# Designing a minibinder against 1,4-dihydroxy-2-naphthoyl-CoA hydrolase

The target is 1,4-dihydroxy-2-naphthoyl-CoA hydrolase from an unclassified Spirochaetota bacterium, possibly one domain of it.

Target sequence: MPRIKLTEKETYRFKHEHIVKISNLNQAGHVGNAQMADLIHDGRITLLKSLGLNELNLGDGKTGIIMGDLVINFKSEIFYDDKILIESDIAEIEENSIRFCHRISKNGKTAAVAETGFVAFDYSQRKIAKIPEIFLQKLSQYNS

Starting binder, 78 residues: RDFPDGSFVLFNVPALRSAGASDEFMKKRLKRLLRRIEGIDPKDIEDLEFDFDDDRNIAVARFRTASGEDYRLVFRIQ

Computed backbone of the complex, before any changes:
């Protein structure tokens, strides 16, 4: 797969730290693709929770998100017991979709950059939906 | 220590189809990713076509650059 160049932002509004455990490693002894997806998921949850939201409810009680794509640019390996900083933000919002962006770093150096693309979904009607206006309001009013 | 060139990409076709996404909706999403391939100017991409092969769990993008190079890119669906 040729390189898809992900943008690394200067700042990310949402952050948390994590100490890498055995469950975060692939058979080769480092954080692989599947394990990175789980760590990124935690970052997305941290972001949504900071807004009083979750993946099933973007503020209107019925619209959530479904992952459409995941892109990871690995820059260095992450191993057992590494202390990592997981930073998250919104890269882009369109009528029916949100794109999250993430930076995973250790010792002040970027180890990976990732983006996750999501589609808004109305769980009541079970169809693709618009991003709720209340979500946009909560995001614009967030003070980190 | 750097990783090899390239990106890890997963495209979640089953979930999108279950949600009612058309092939055209999914092609639009892939097209946005293709415009970010390092070393290819998005303005030079011509004749872009997508094919989703559910039997092989792949998506295939085909395009030509303005300089006349043909590309066939395969995305795994996992």
């Amino acid at each position: 797969m040729p390189r898809i160049k992900l943008t690394e932002k200067e700042t990310y509004r949402f952050k948390h730290e994590h100490i890498v455990k055995i469950s975060n490693l692939n058979q080769a002894g480092h954080v692989g693709n599947a394990q990175m997806a789980d760590l990124i998921h935690d970052g997305r949850i941290t972001l949504l929770k900071s807004l009083g939201l979750n993946e099933l409810n973007l503020g209107d009680g019925k619209t959530g998100i479904i992952m459409g794509d995941l892109v990871i640019n690995f820059k260095s390996e992450i191993f057992y017991d590494d202390k990592i900083l997981i930073e998250s933000d919104i890269a882009e919002i369109e009528e029916n979709s949100i794109r999250f962006c993430h930076r995973i770093s250790k010792n002040g150096k970027t180890a990976a950059v990732a983006e996750t693309g999501f589609v808004a979904f109305d769980y009541s009607q079970r169809k693709i939906a618009k991003i709720p206006e209340i979500f946009l309001q909560k995001l614009s009013q967030y003070n980190s | 220590r750097d990783f090899p060139d390239g990106s890890f990409v997963l495209f979640n076709v089953p979930a999108l189809r279950s949600a009612g996404a058309s092939d055209e909706f999914m092609k639009k999403r892939l097209k946005r990713l293709l415009r970010r391939i390092e070393g290819i100017d998005p303005k030079d991409i011509e004749d872009l076509e997508f094919d989703f092969d559910d039997d092989r769990n792949i998506a295939v993008a085909r395009f030509r650059t303005a300089s006349g190079e043909d590309y066939r890119l395969v995305f795994r669906i996992q």

The binder's first strand pairs with the target strand spanning G68 to I72. Its helices cover target V119, F121 and I128 and bring arginines to target D69, E92, E94 and E115. The loop after its second helix runs alongside the target's N-terminal segment.

All structures here are computed, so every effect on binding is a prediction rather than a measurement. Each mutant carries binder substitutions and is compared with the baseline, the best design so far.

## Mutant 1

Would you keep the F3L and I40V mutant or drop it?

Result: Keep it; predicted binding improves, and it becomes the baseline. In a binder loop, F3 rests on target F74, whereas the smaller, flexible leucine reaches target K75, S76 and E77. Binder S7 also gains backbone hydrogen bonds to target M1 and P2. Position 40 has no steady target contact in either form. The loop may fit better, but neither substitution is tested alone.

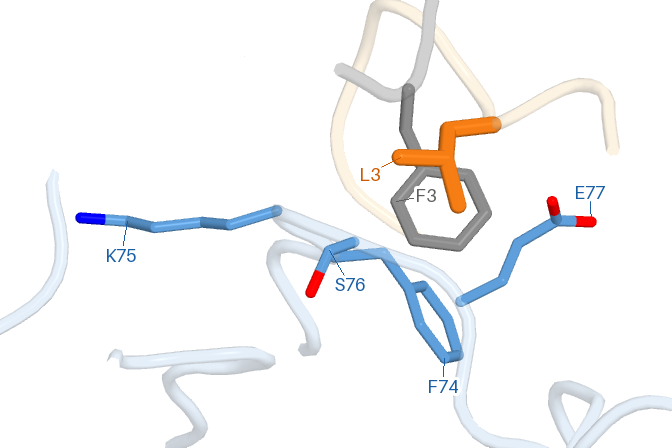
F3L near target F74, K75, S76 and E77, with the old side chain gray, the new one orange and the target's residues blue. Only one of the repeated predictions is pictured each time, with dashes for its possible hydrogen bonds; the text counts only contacts that most of the models share.

## Mutant 2

Are G6N and V9R together favourable or unfavourable for binding?

Result: Favourable in the model, and both join the baseline. Loop residue G6 only grazes the target, while N6 forms a backbone hydrogen bond with target F74, plausibly extending the strand pairing. On the binder's first strand, V9 contacts target M1 and V71, and the longer arginine lies against target I4 instead. Binder S7 loses its new backbone bonds. The gain belongs to the pair.

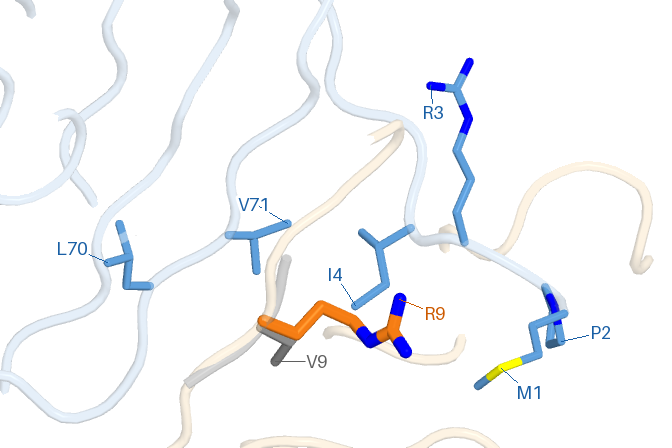
V9R beside target M1 to I4, L70 and V71.

## Mutant 3

In which direction does I37N shift affinity?

Result: Downward; predicted affinity drops, and the baseline stays. In the loop after the second helix, I37 sits on target P2. Asparagine moves to target I4, K5 and L6, and binder R36 and E38 lose their backbone hydrogen bonds to target K5 and R3. A polar amide may hold this loop less well than a branched hydrocarbon does.

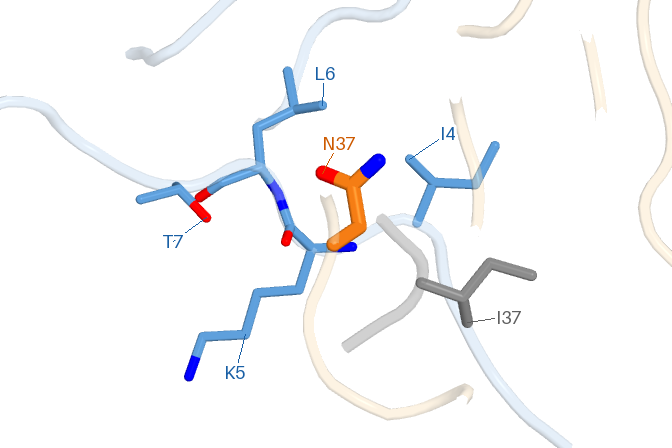
I37N near target I4, K5, L6 and T7, with the old binder laid onto the new pose.

## Mutant 4

Would you keep E46S or drop it?

Result: Drop it; modelled binding suffers. Neither glutamate nor serine at this loop position makes steady contact with the target. Binder L73 leaves target P2, but the contacts offer no clear cause.

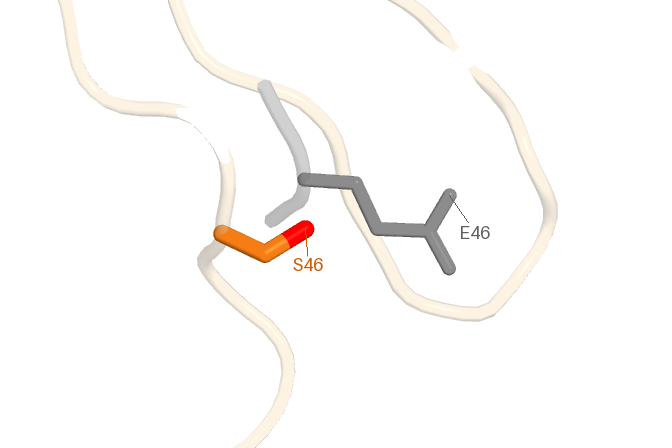
E46S, with no target residue close enough to draw.

## Mutant 5

Is Y71V favourable or unfavourable for binding?

Result: Neither; the prediction is about neutral, and the baseline stays. On the binder's fourth strand, valine touches target P2 just as tyrosine does, so the ring seems dispensable. Meanwhile, binder R29 trades its salt bridge with target D69 for one with target E94.

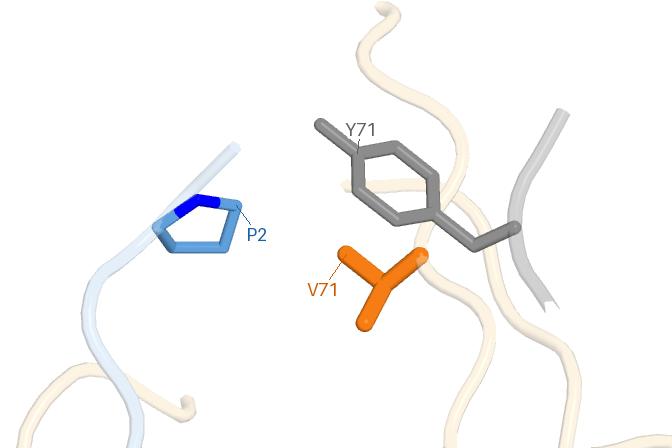
Y71V beside target P2.

## Mutant 6

Which way do I37N and E38M move affinity?

Result: Sharply downward in the prediction, so both are discarded. Binder E38 forms salt bridges with target R3 and K5 and a backbone bond with R3. Uncharged methionine keeps none of these and lies on target P2. N37 takes a backbone bond to target K5, binder R36 loses its own, and the pose shifts. Changing both neighbours may unseat the loop.

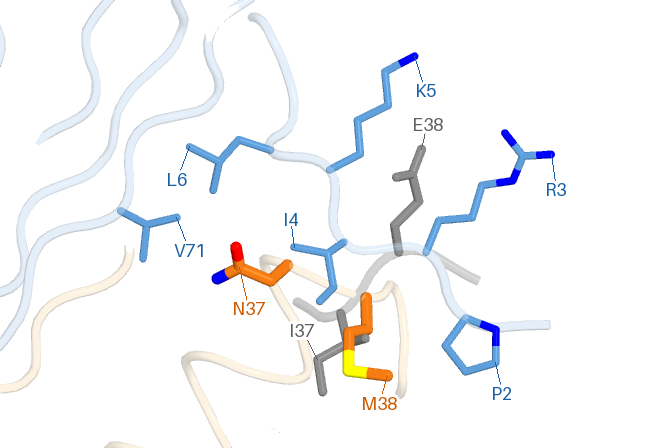
E38M and I37N near target P2 to L6 and V71, with the old binder laid onto the new pose.

## Mutant 7

Would you keep the I37N and A66V mutant or drop it?

Result: Drop it; predicted binding suffers badly. N37 leaves target P2 for L6 and hydrogen bonds to target E115. Binder R36 and E38 again lose their backbone bonds, and E38 loses its salt bridge to target R3. Loop position 66 has no steady contact either way, so its share in the decline is unclear.

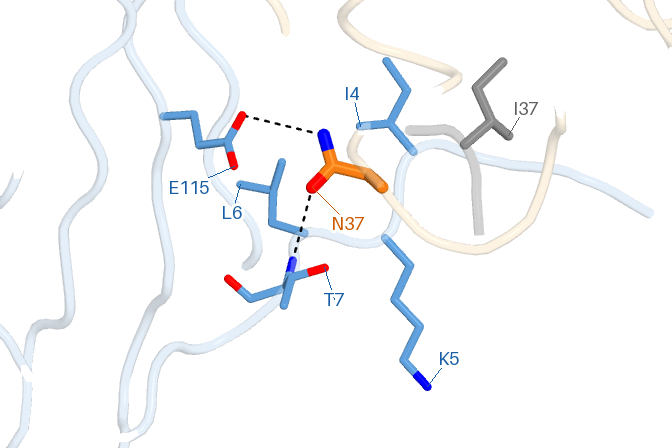
I37N near target I4 to T7 and E115, with the old binder laid onto the new pose.

## Mutant 8

Does L33M help or hinder binding?

Result: It hinders modelled binding and is discarded. On the second helix, L33 lies against target D69. Methionine keeps that contact and adds target I4, while binder L73 loses target P2. The longer, more flexible chain may disturb nearby packing despite its extra reach.

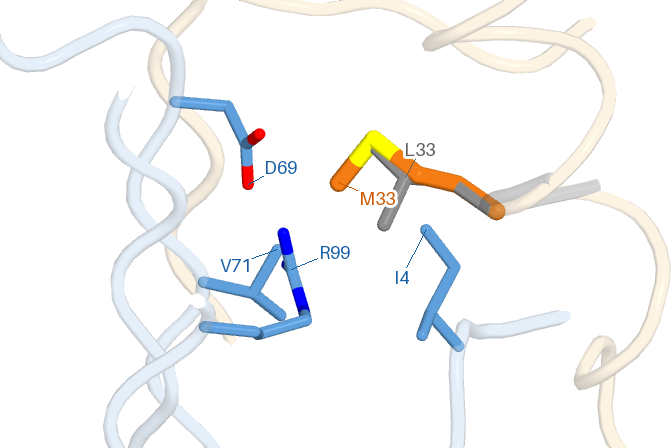
L33M among target I4, D69, V71 and R99.

## Mutant 9

In which direction do E38M and Y71V shift affinity?

Result: Neither direction; predicted affinity is about unchanged, and the baseline stays. M38 gives up glutamate's salt bridges and backbone bond for packing on target P2 and I4, while V71 stays on P2. Binder R36 loses its backbone bond too, but I37 gains target I4. Nonpolar packing may compensate when isoleucine remains, so lost backbone bonds alone cannot explain the I37N results.

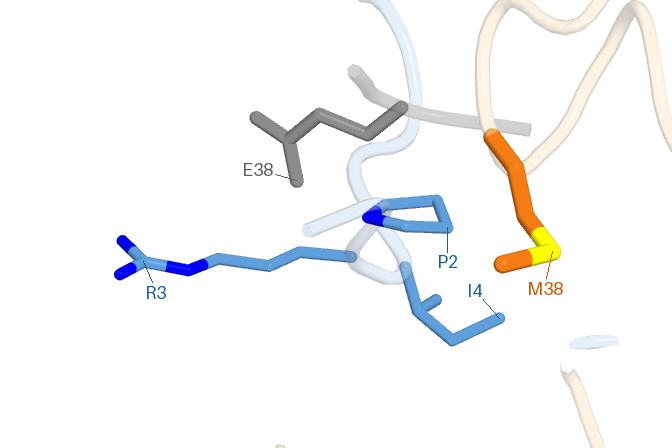
E38M beside target P2, R3 and I4, with the old binder laid onto the new pose.

## Mutant 10

Would you keep A59V or drop it?

Result: Keep it; computed binding improves, giving a new baseline. Position 59, on the binder's third strand, makes no steady target contact before or after, so the interface does not explain the gain. Valine generally suits strands better than alanine and might steady the fold.

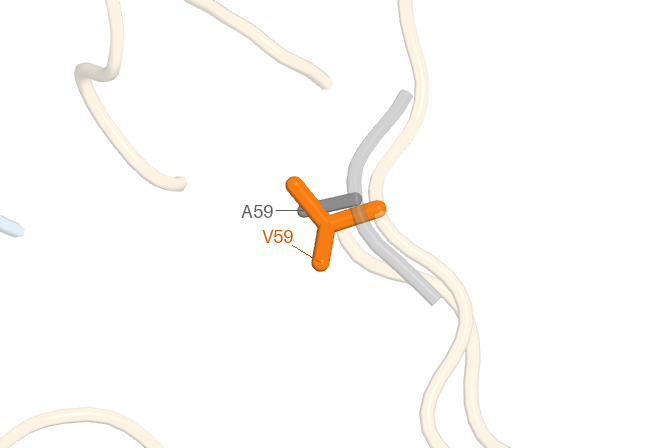
A59V, with no target residue close enough to draw.

## Mutant 11

Are K27T and I37N together favourable or unfavourable for binding?

Result: Strongly unfavourable in the model, so the baseline stays. Position 27, on the second helix, has no steady target contact in either form. I37 only brushes target P2 to I4 in this baseline, whereas N37 hydrogen bonds to the backbone of target R3 and K5. Binder R36 and E38 lose their bonds to those same residues, suggesting that the amide competes with its neighbours here.

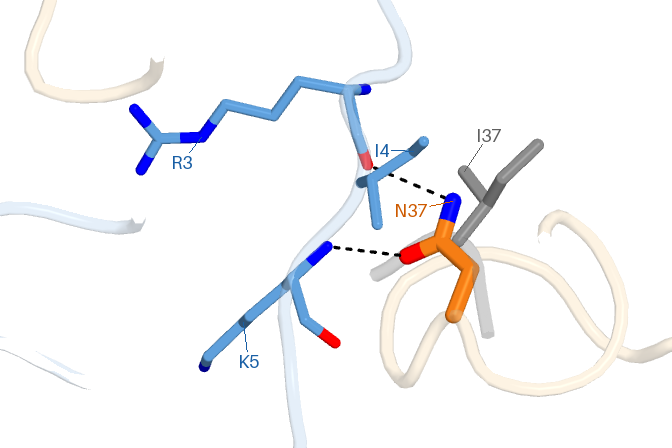
I37N beside target R3, I4 and K5, with the old binder laid onto the new pose.

## Mutant 12

Which way do R1S and P4D move affinity?

Result: Neither way; predicted affinity holds about level, and neither is kept. In the binder's opening loop, P4 skims target R3 and F74, while R1, S1 and D4 make no steady contact. These positions seem to contribute little.

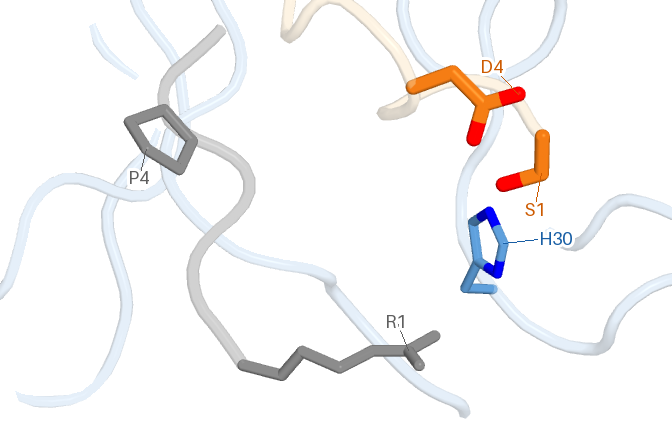
P4D and R1S with target H30, the old binder laid onto the new pose.

## Mutant 13

Would you keep the D5E and R32T mutant or drop it?

Result: Drop it; modelled binding falls steeply. On the second helix, R32 forms salt bridges with target E92 and E94, which short, neutral threonine scarcely reaches. Binder R29 switches from target D69 to E94. Loop position 5 stays without steady contact, so the lost charge pairing is the likelier cause, though R32T is not tested alone.

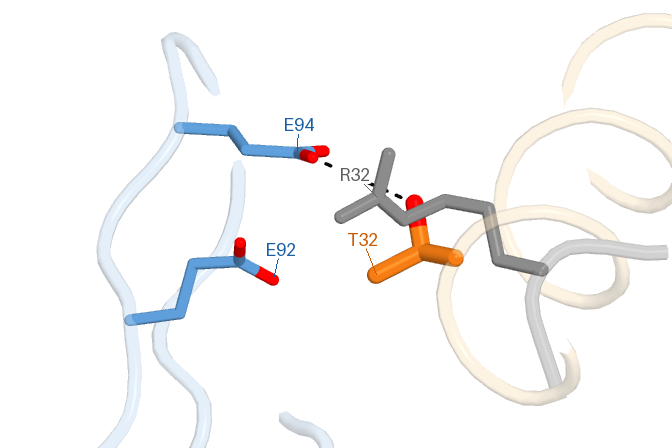
R32T near target E92 and E94.

## Mutant 14

Are D5H and L10Q together favourable or unfavourable for binding?

Result: Neither; they look neutral in the model and are not kept. On the first strand, Q10 preserves leucine's backbone hydrogen bond with target L70, a bond that needs no particular side chain. H5 only grazes target R3, and binder E38 loses its salt bridge to target K5.

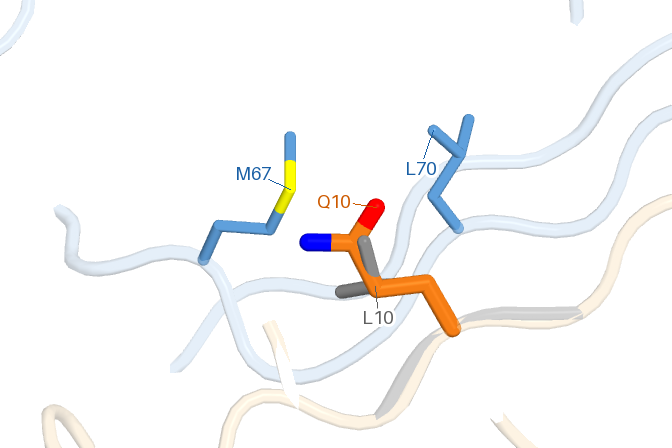
L10Q near target M67 and L70.

## Mutant 15

In which direction do P4D and F8M shift affinity?

Result: Neither direction; expected affinity is about the same, and the baseline stays. On the first strand, F8 nestles against target N33, L70 and I72. Methionine swaps L70 for F74 and retains the backbone bond to I72, while binder L10 picks up L70. D4 again has no steady contact. A flexible hydrophobic chain apparently can replace the ring.

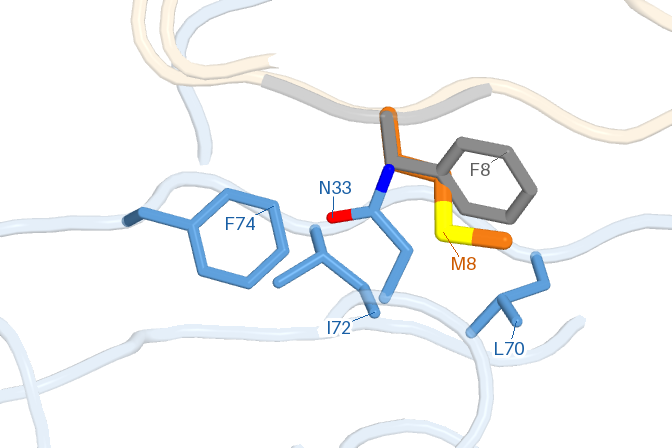
F8M among target N33, L70, I72 and F74.

## Mutant 16

Would you keep the D2Y and R29E mutant or drop it?

Result: Drop it; predicted binding is far weaker. On the second helix, R29 forms a salt bridge with target D69 and leans on target V119, although it is close to the positive target R99. Glutamate loses these contacts and just brushes target S97. Binder R32 also loses its bridge to target E94. Loop position 2 has no steady contact either way, making charge reversal near acidic residues the probable, though unisolated, cause.

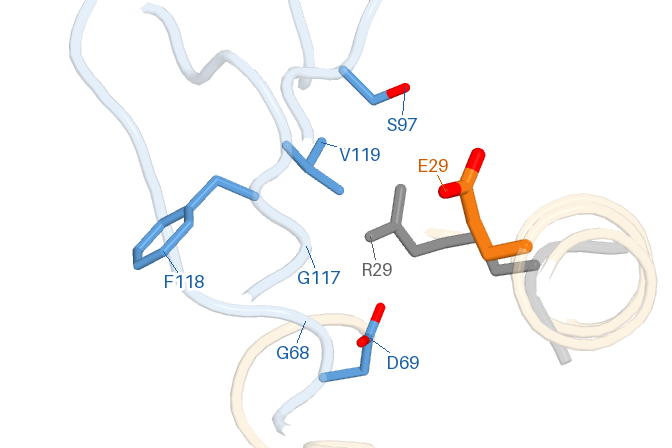
R29E near target G68, D69, S97 and G117 to V119.

## The best design

Mutant 10 is the best overall, carrying F3L, G6N, V9R, I40V and A59V. Its predicted binding is far better than the starting binder's, and its interface is modelled with confidence.

Final sequence: RDLPDNSFRLFNVPALRSAGASDEFMKKRLKRLLRRIEGVDPKDIEDLEFDFDDDRNIVVARFRTASGEDYRLVFRIQ

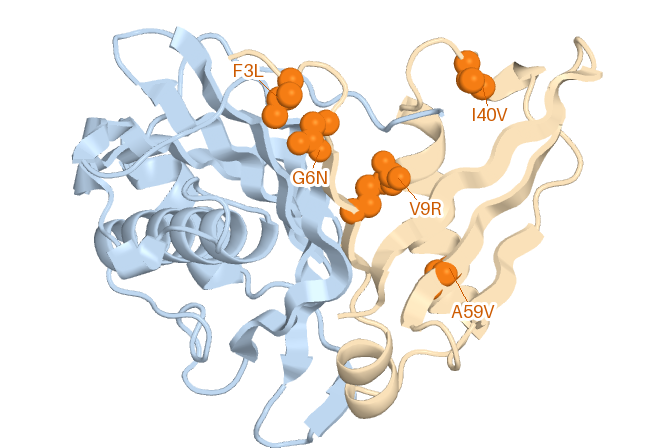
The final complex, with the target pale blue, the binder pale orange and the side chains that differ from the start as orange spheres.

## What this target wants

The predictions favour a binder edge paired with the target's strand, with binder N6, F8, L10 and N12 making backbone bonds to target F74, I72, L70 and G68. Binder position 8 suits a large hydrophobic side chain, while position 10 tolerates glutamine. Binder L16, A19 and F25 supply nonpolar cover for target V119, F121 and I128, though none is varied here.

On the second helix, the models favour arginines at 29 and 32 facing target D69, E92 and E94, and leucine over methionine at 33. Binder R36 pairs with target E115. Beside the target's N-terminal segment, they favour isoleucine at 37, with glutamate or methionine at 38 and tyrosine or valine at 71. Away from the interface, they prefer V59 and E46.

The predictions argue against asparagine at binder position 37, which accompanies a decline every time, and against removing the positive charge at 29 or 32.